The target is the flagellar secretion chaperone FliS from Paenibacillaceae.

Target sequence: MAFNTAGYQAYQKNKYQTASPHRLTLMLYNGAIQFAGQAKAAIQQNNIVDTNTYIQKTQDIIYELISSLNMKEGGEIARNLRQLYFYMINKLIDANIKKRVDFIEEIIGLLNELREAWDQIGKGGTLGQS

Starting minibinder sequence: SEEEAKARDKALIRLKLIMLIAGLIAQHSGVKLSFDVDAEELIDALRELIRRARAAGDEENYRLFRKLLRKLKEAVEEYEAAQ

Backbone model:
């Protein structure tokens, strides 16, 4: 087994998914959007327990997205994405404390924009991909 | 004021999001970006992608890149106006 950290990390990513890291990322965005929607509904129903649960599940997915960032080679793009993810984490805390549905809606909007961009990257078939 | 500070923060988040999306798409489309890319470099990258899409007759990506360029310019203007 090679002890080259970069090579081993690439092997482990491919081992976990049969399809691609791209599809895993789309699944994470979809899951985060779903849990954030459930947190919004729980706030609207005054269900404190479910609000806490679904905000935590949303945050867990965002932490997974943070952990997947290549900060060594991603440059300004990776740094900005990390900052945006932490913004979402903190905004979810505020949403839970203040029971602010509009804060959840902002986060859903940001996640949707990112998912759509990621989906565009994976489609291929323009400029030489299909 | 608090309203002005909130508007500035929202404009900054929007700008960062659109720069991020533009950067991801440009990199994936084969445009080389500097490690510390800024908004002007991203605008130039999108102009190049628009030119390539038009030359290739790729109407779908032409529309995508033009929409993204417009959004990026608007986000820059909104952020500068909020300063």
């Amino acid at each position: 087994m090679a002890f080259n950290t970069a090579g081993y990390q690439a092997y482990q990513k491919n081992k976990y998914q049969t399809a691609s890291p791209h599809r895993l990322t789309l699944m994470l965005y979809n899951g985060a959007i779903q849990f954030a929607g459930q947190a919004k509904a729980a706030i609207q129903q005054n269900n404190i327990v479910d609000t806490n649960t679904y905000i935590q599940k949303t945050q867990d997915i965002i932490y997974e997205l943070i952990s997947s960032l290549n900060m060594k080679e991603g440059g300004e793009i990776a740094r900005n994405l990390r900052q945006l993810y932490f913004y979402m984490i903190n905004k979810l805390i505020d949403a839970n404390i203040k029971k602010r549905v509009d804060f959840i809606e902002e986060i859903i909007g940001l996640l949707n924009e990112l998912r759509e961009a990621w989906d565009q990257i994976g489609k291929g078939g323009t400029l030489g991909q299909s | 004021s608090e309203e002005e500070a909130k508007a500035r923060d929202k404009a900054l988040i929007r700008l960062k999001l659109i720069m991020l999306i533009a950067g991801l798409i440009a990199q994936h489309s084969g445009v080389k970006l500097s490690f510390d890319v800024d908004a002007e470099e991203l605008i130039d990258a999108l102009r190049e992608l628009i030119r390539r899409a038009r030359a290739a007759g790729d109407e779908e990506n032409y529309r995508l890149f033009r929409k993204l360029l417009r959004k990026l310019k608007e986000a820059v203007e909104e952020y500068e106006a909020a300063q």

All structures and effects on binding described here are computed rather than measured, and they may be mistaken.

## Trial 1: I18W

The replacement I18W, in helix 1 of the starting binder, is predicted to strengthen binding. Isoleucine has no lasting contact with FliS, whereas the larger tryptophan rests against target E113, which probably buries more surface. Binder I13 also gains contact with target L84 and L110, and binder L17 with target L84. The salt bridge from binder R14 to target E113 disappears, as does the hydrogen bond from binder K16 to target N80. This variant becomes the reference, the design on which trials are built and judged until another improves on it.

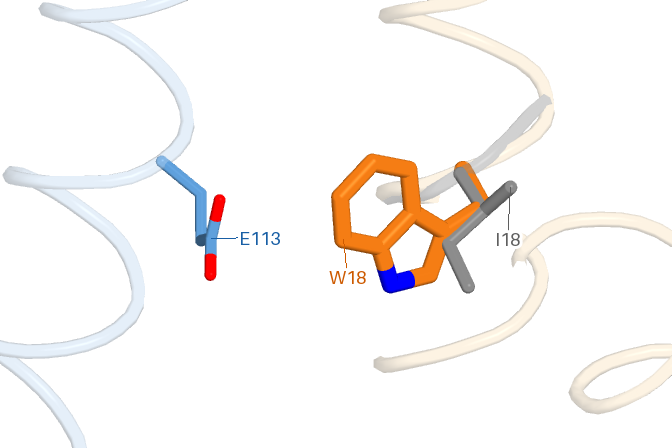
Binder replacement I18W beside target E113, with the old side chain in gray, the new one in orange and the target in blue. Throughout, dashed lines are the polar contacts of just the one model drawn; only those that persist from model to model count as bonds in the text.

## Trial 2: K16L and F35I

With K16L in helix 1 and F35I in a binder loop, the modelled interaction gets weaker. Leucine lies against target N80 and Q83 but cannot make lysine's hydrogen bond to Q83. Isoleucine keeps the contact with target G75 and the main-chain hydrogen bond with target E76, but loses the ring's contact with target E73. This trial cannot divide the cost between the replacements, and neither is kept.

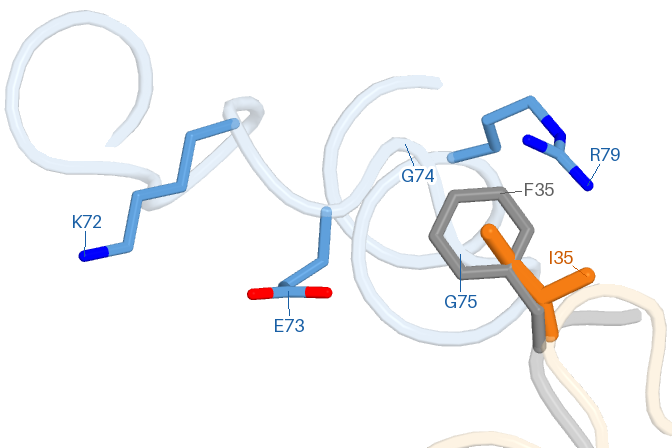
Binder replacement F35I with target residues K72 through G75 and R79.

## Trial 3: S29Y

The calculation favors S29Y in binder helix 1. Serine sits against target L127, while tyrosine only grazes target G125, and binder H28 loses its own contact with L127. These contacts do not account for the gain. Y29 joins W18 in the reference.

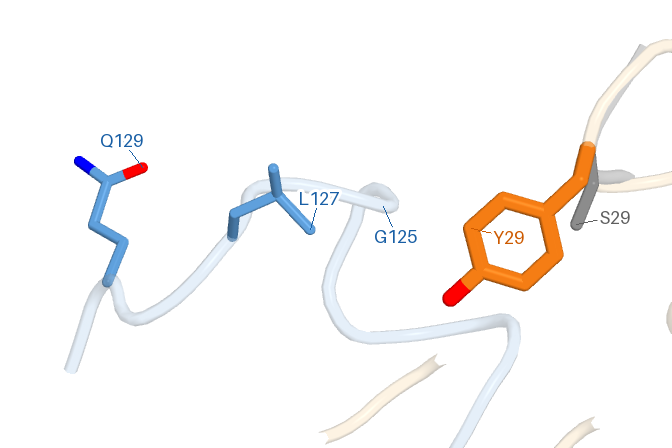
Binder replacement S29Y with target G125, L127 and Q129.

## Trial 4: K16L

On its own, K16L is predicted to weaken binding greatly. Both side chains lie against target Q83, but only lysine can donate a hydrogen bond to it. That bond may matter in this particular background, where Q83 is the only partner of binder position 16. The reference keeps its lysine.

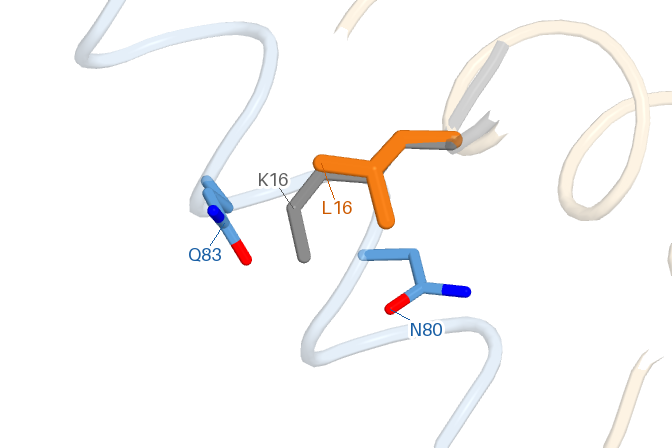
Binder replacement K16L beside target N80 and Q83.

## Trial 5: K16L and V37P

Combining K16L with V37P in the binder loop is strongly disfavored by the calculation. Leucine meets target N80 and Q83, again without the hydrogen bond. Proline retains only a trace of valine's contact with target E76, and binder L24 parts from target W118. Since K16L alone carries a large penalty against this same reference, the result says little about proline. Both replacements are dropped.

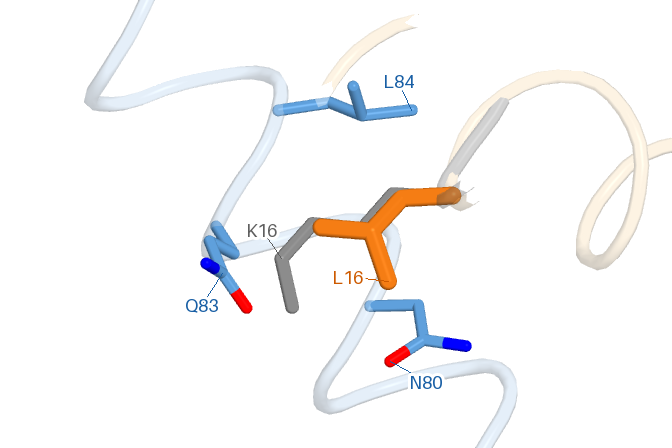
Binder replacement K16L with target N80, Q83 and L84.

## Trial 6: I21S

The modelled interaction gets much weaker with I21S in binder helix 1. Isoleucine covers target E113 and A117, which lie one helical turn apart. The serine variant cannot be placed reliably on FliS, so its contacts are unknown. A small polar side chain probably fails to supply the nonpolar surface needed here, and I21 stays.

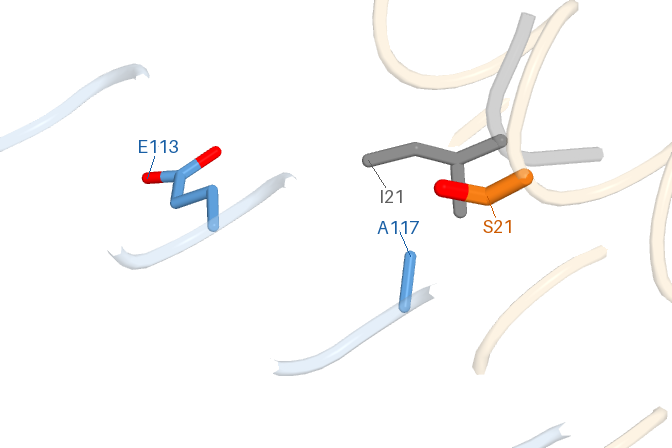
Binder replacement I21S with target E113 and A117.

## Trial 7: D9E and V37N

Together, D9E in helix 1 and V37N in the binder loop are predicted to strengthen binding. Aspartate makes no consistent contact, while glutamate, longer by one methylene, reaches target Y87. Asparagine lies against target E76 as valine does. Nearby, binder L20 trades target I77 for N80, and binder I13 loses target L84. The added reach of E9 is a plausible contributor, but neither replacement is tested alone. Both enter the reference.

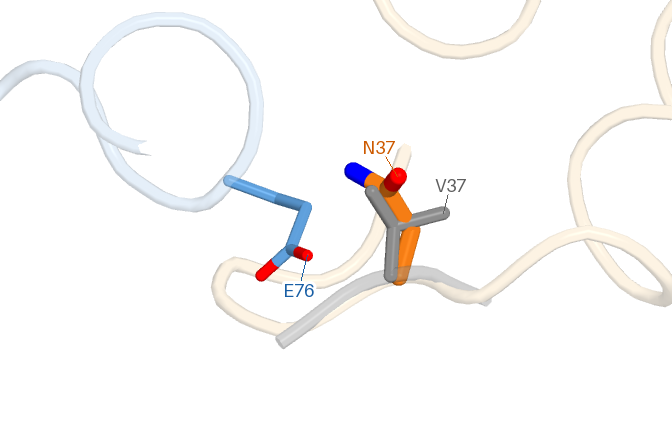
Binder replacement V37N beside target E76.

## Trial 8: L20V

L20V, in binder helix 1, makes the modelled interaction stronger. Valine keeps leucine's contacts with target N80 and L81 but no longer reaches target L114. At the same time, binder I13 and K16 gain contact with target L84. The shorter side chain may let its neighbors settle better against FliS, outweighing the contact it gives up. V20 is carried forward.

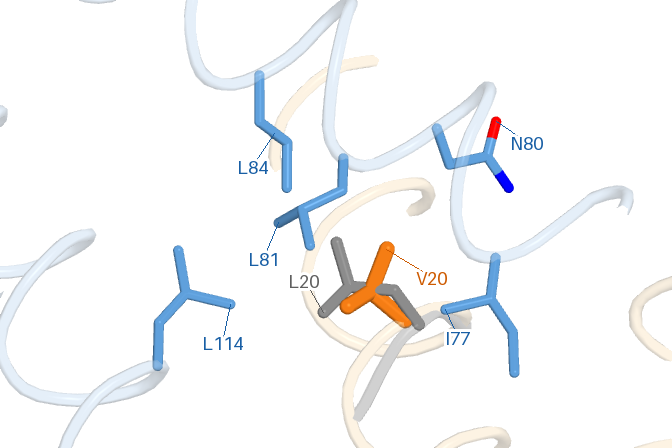
Binder replacement L20V among target I77, N80, L81, L84 and L114.

## Trial 9: K10N

Predicted binding is essentially unchanged by K10N in binder helix 1. Lysine forms a salt bridge with target E106, whereas the shorter, neutral asparagine only brushes target Y87 and E106. The charge pair appears to add little, perhaps because water solvates the separate charges about as well. The reference retains K10.

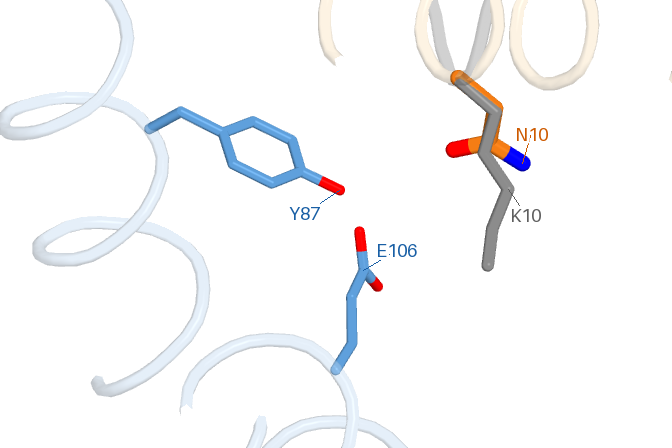
Binder replacement K10N with target Y87 and E106.

## Trial 10: Y29N

The calculation neither favors nor disfavors Y29N. In the current reference, binder Y29 hydrogen bonds to target Q120 and leans on target L127. Asparagine makes no persistent contact, and the hydrogen bond from binder N61 to target Q120 also goes. The contacts leave unexplained why tyrosine improves on serine earlier yet only ties with asparagine here. Y29 remains.

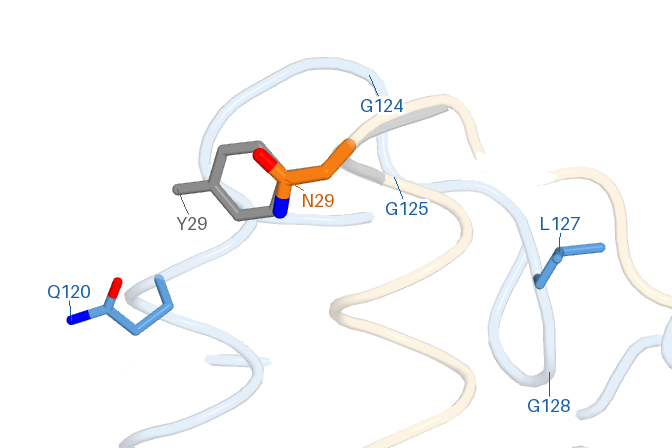
Binder replacement Y29N with target Q120, G124, G125, L127 and G128.

## Trial 11: W18M

W18M leaves the modelled interaction about as strong as before. Methionine makes only glancing contact with target E113, where tryptophan rests against it, but binder R14 regains its salt bridge to E113. Ring packing and charge pairing may be comparable ways to engage this glutamate. The reference keeps W18.

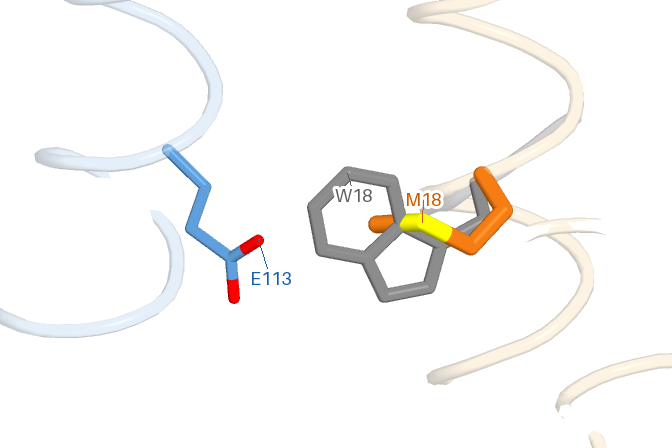
Binder replacement W18M beside target E113.

## Trial 12: F35P

In the binder loop, F35P has little predicted effect on binding. Proline gives up the ring's contacts with target E73 and G75, and binder N61 loses its hydrogen bond to target Q120. The hydrogen bonds from the main chain of position 35 to target E76 and R79 survive, suggesting that the backbone matters more here than the aromatic side chain. The replacement is not adopted.

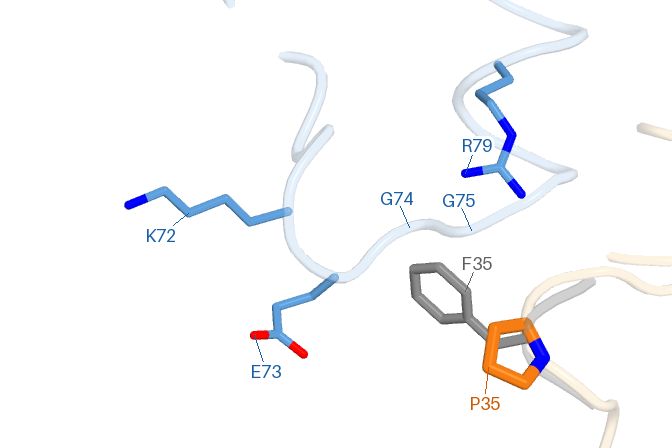
Binder replacement F35P with target residues K72 through G75 and R79.

## Trial 13: N37F

With N37F in the binder loop, predicted binding holds level. Asparagine by now only skims target E76, while phenylalanine lies against both target E76 and I77. The hydrogen bond between binder N61 and target Q120 is lost. The extra nonpolar contact brings no net benefit, and N37 stays in the reference.

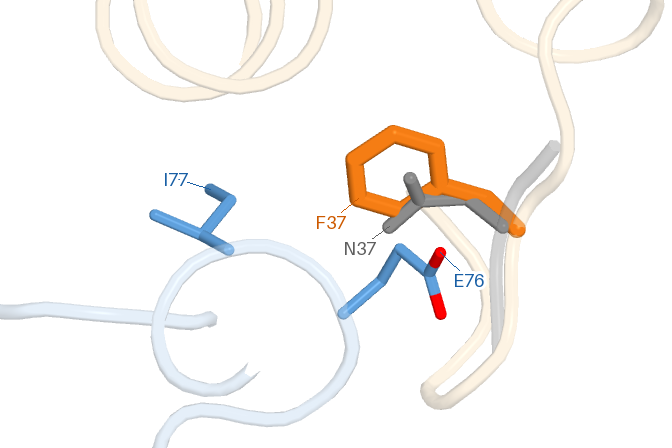
Binder replacement N37F beside target E76 and I77.

## Trial 14: E60D

The calculation is indifferent to E60D in binder helix 3. Glutamate is just within reach of target K123, and the shorter aspartate keeps the charge but has no regular partner on FliS. So marginal a contact probably contributes little to begin with. The reference is unchanged.

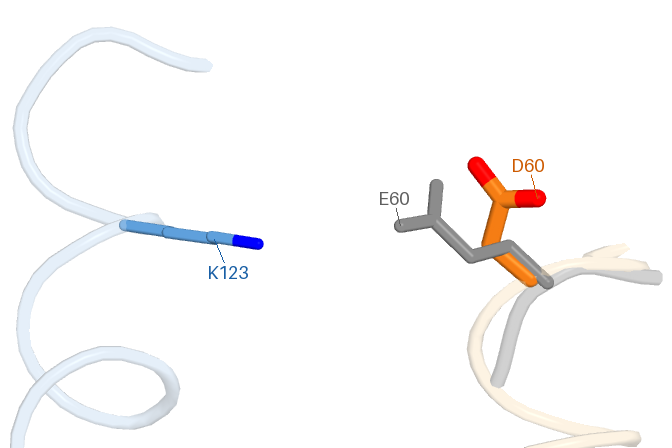
Binder replacement E60D with target K123.

## Trial 15: K16L

Made on the present reference, K16L is predicted to leave binding about the same. Binder K16 now hydrogen bonds to target N80 and Q83 and lies along target N80, Q83 and L84. Leucine loses the bonds but preserves that packing.

The contrast with trial 4 shows how much a replacement depends on its background, which has since acquired E9, V20 and N37. Broader packing, now including target L84, may make the hydrogen bonds dispensable. With no gain from leucine, K16 is retained.

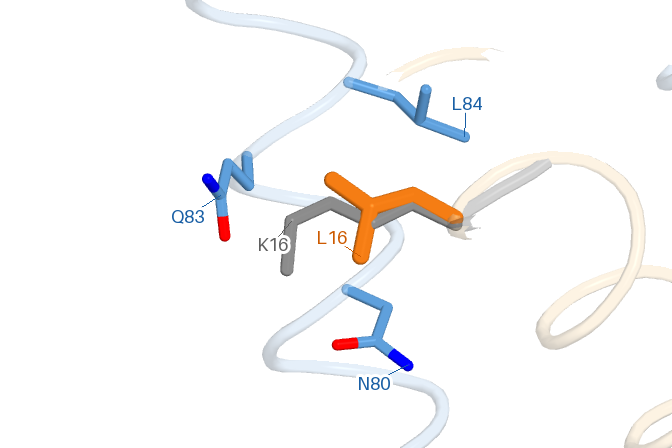
Binder replacement K16L beside target N80, Q83 and L84.

## Trial 16: F35I

F35I alone makes no appreciable difference to the modelled interaction. Isoleucine maintains the contact with target G75 and the main-chain hydrogen bond with target E76, while the contact with target E73 and the backbone bond to target R79 are lost. Phenylalanine, proline and isoleucine all share the E76 bond, which may explain the tolerance at this position. F35 stays.

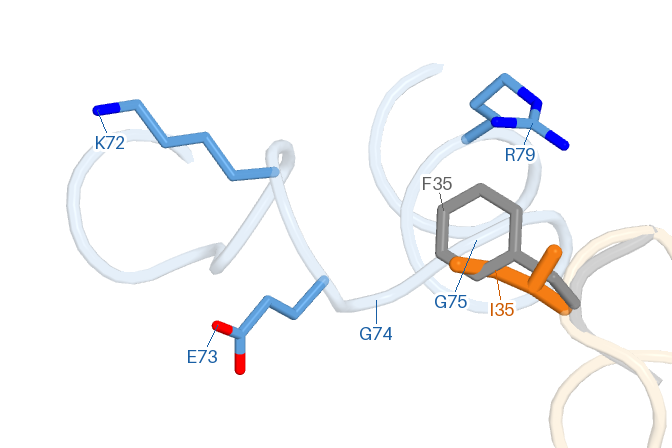
Binder replacement F35I with target K72, E73, G74, G75 and R79.

## Trial 17: D36N

D36N, in the binder loop, is predicted neither to strengthen nor to weaken binding. Aspartate forms a salt bridge with target R79 but also sits near the negative charge of target E76. Neutral asparagine removes that repulsion and holds R79 through a hydrogen bond instead, so the loss and the relief may cancel. The reference keeps D36.

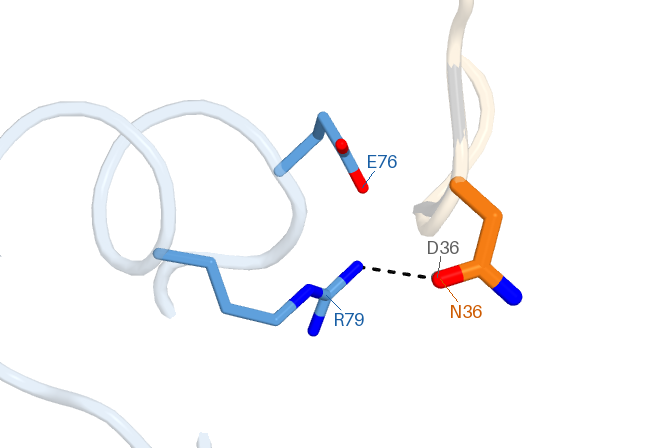
Binder replacement D36N with target E76 and R79.

## Trial 18: K16I

The modelled interaction stays much the same with K16I in binder helix 1. Isoleucine preserves the packing against target N80, Q83 and L84 without lysine's hydrogen bonds. Bonds from binder H28 to the backbone of target I121 and from binder N61 to target Q120 also disappear. As with leucine, packing seems sufficient at position 16 in this background. The replacement is not carried forward.

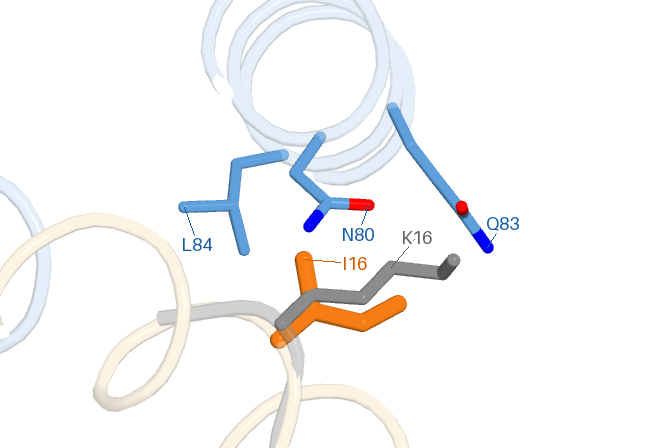
Binder replacement K16I beside target N80, Q83 and L84.

## The resulting design

The best design overall is the reference established in trial 8, carrying D9E, I18W, L20V, S29Y and V37N. It is predicted to bind far more strongly than the starting minibinder, and its interface is modelled with confidence.

Final sequence: SEEEAKAREKALIRLKLWMVIAGLIAQHYGVKLSFDNDAEELIDALRELIRRARAAGDEENYRLFRKLLRKLKEAVEEYEAAQ

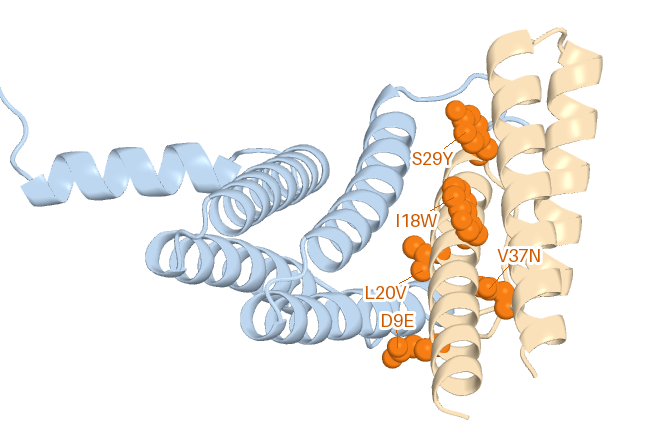
The whole final complex, with FliS in pale blue, the binder in pale orange and the side chains that differ from the start as orange spheres.

## What FliS wants from a binder

The predictions favor a helix with a continuous nonpolar face. Binder I13, L17, V20, I21 and L24 cover a surface formed largely by target I77, L81, L84, Y87, L110, L114, A117 and W118. Position 21 appears to need hydrophobic bulk, while position 20 does better with valine than with the larger leucine. The roles of binder I13, L17 and L24 are inferred from contacts alone.

Beside this face, the calculation prefers tryptophan to isoleucine at binder position 18, next to target E113, and tyrosine to serine at position 29, near target Q120 and L127. Methionine at 18 and asparagine at 29 each do about as well in the final background. Binder E9 and N37 are favored as a pair. Lysine is the safest choice at position 16, where it offers both packing and hydrogen bonds to target N80 and Q83.

The binder loop meets target E76 backbone to backbone, and in the final design it tolerates the single replacements tried at positions 35 to 37. The salt bridges from binder K10 and D36 can each be given up at little predicted cost. The predictions argue against a small polar residue such as serine at position 21, and against exchanging K16 for leucine in backgrounds where that position does not also reach target L84.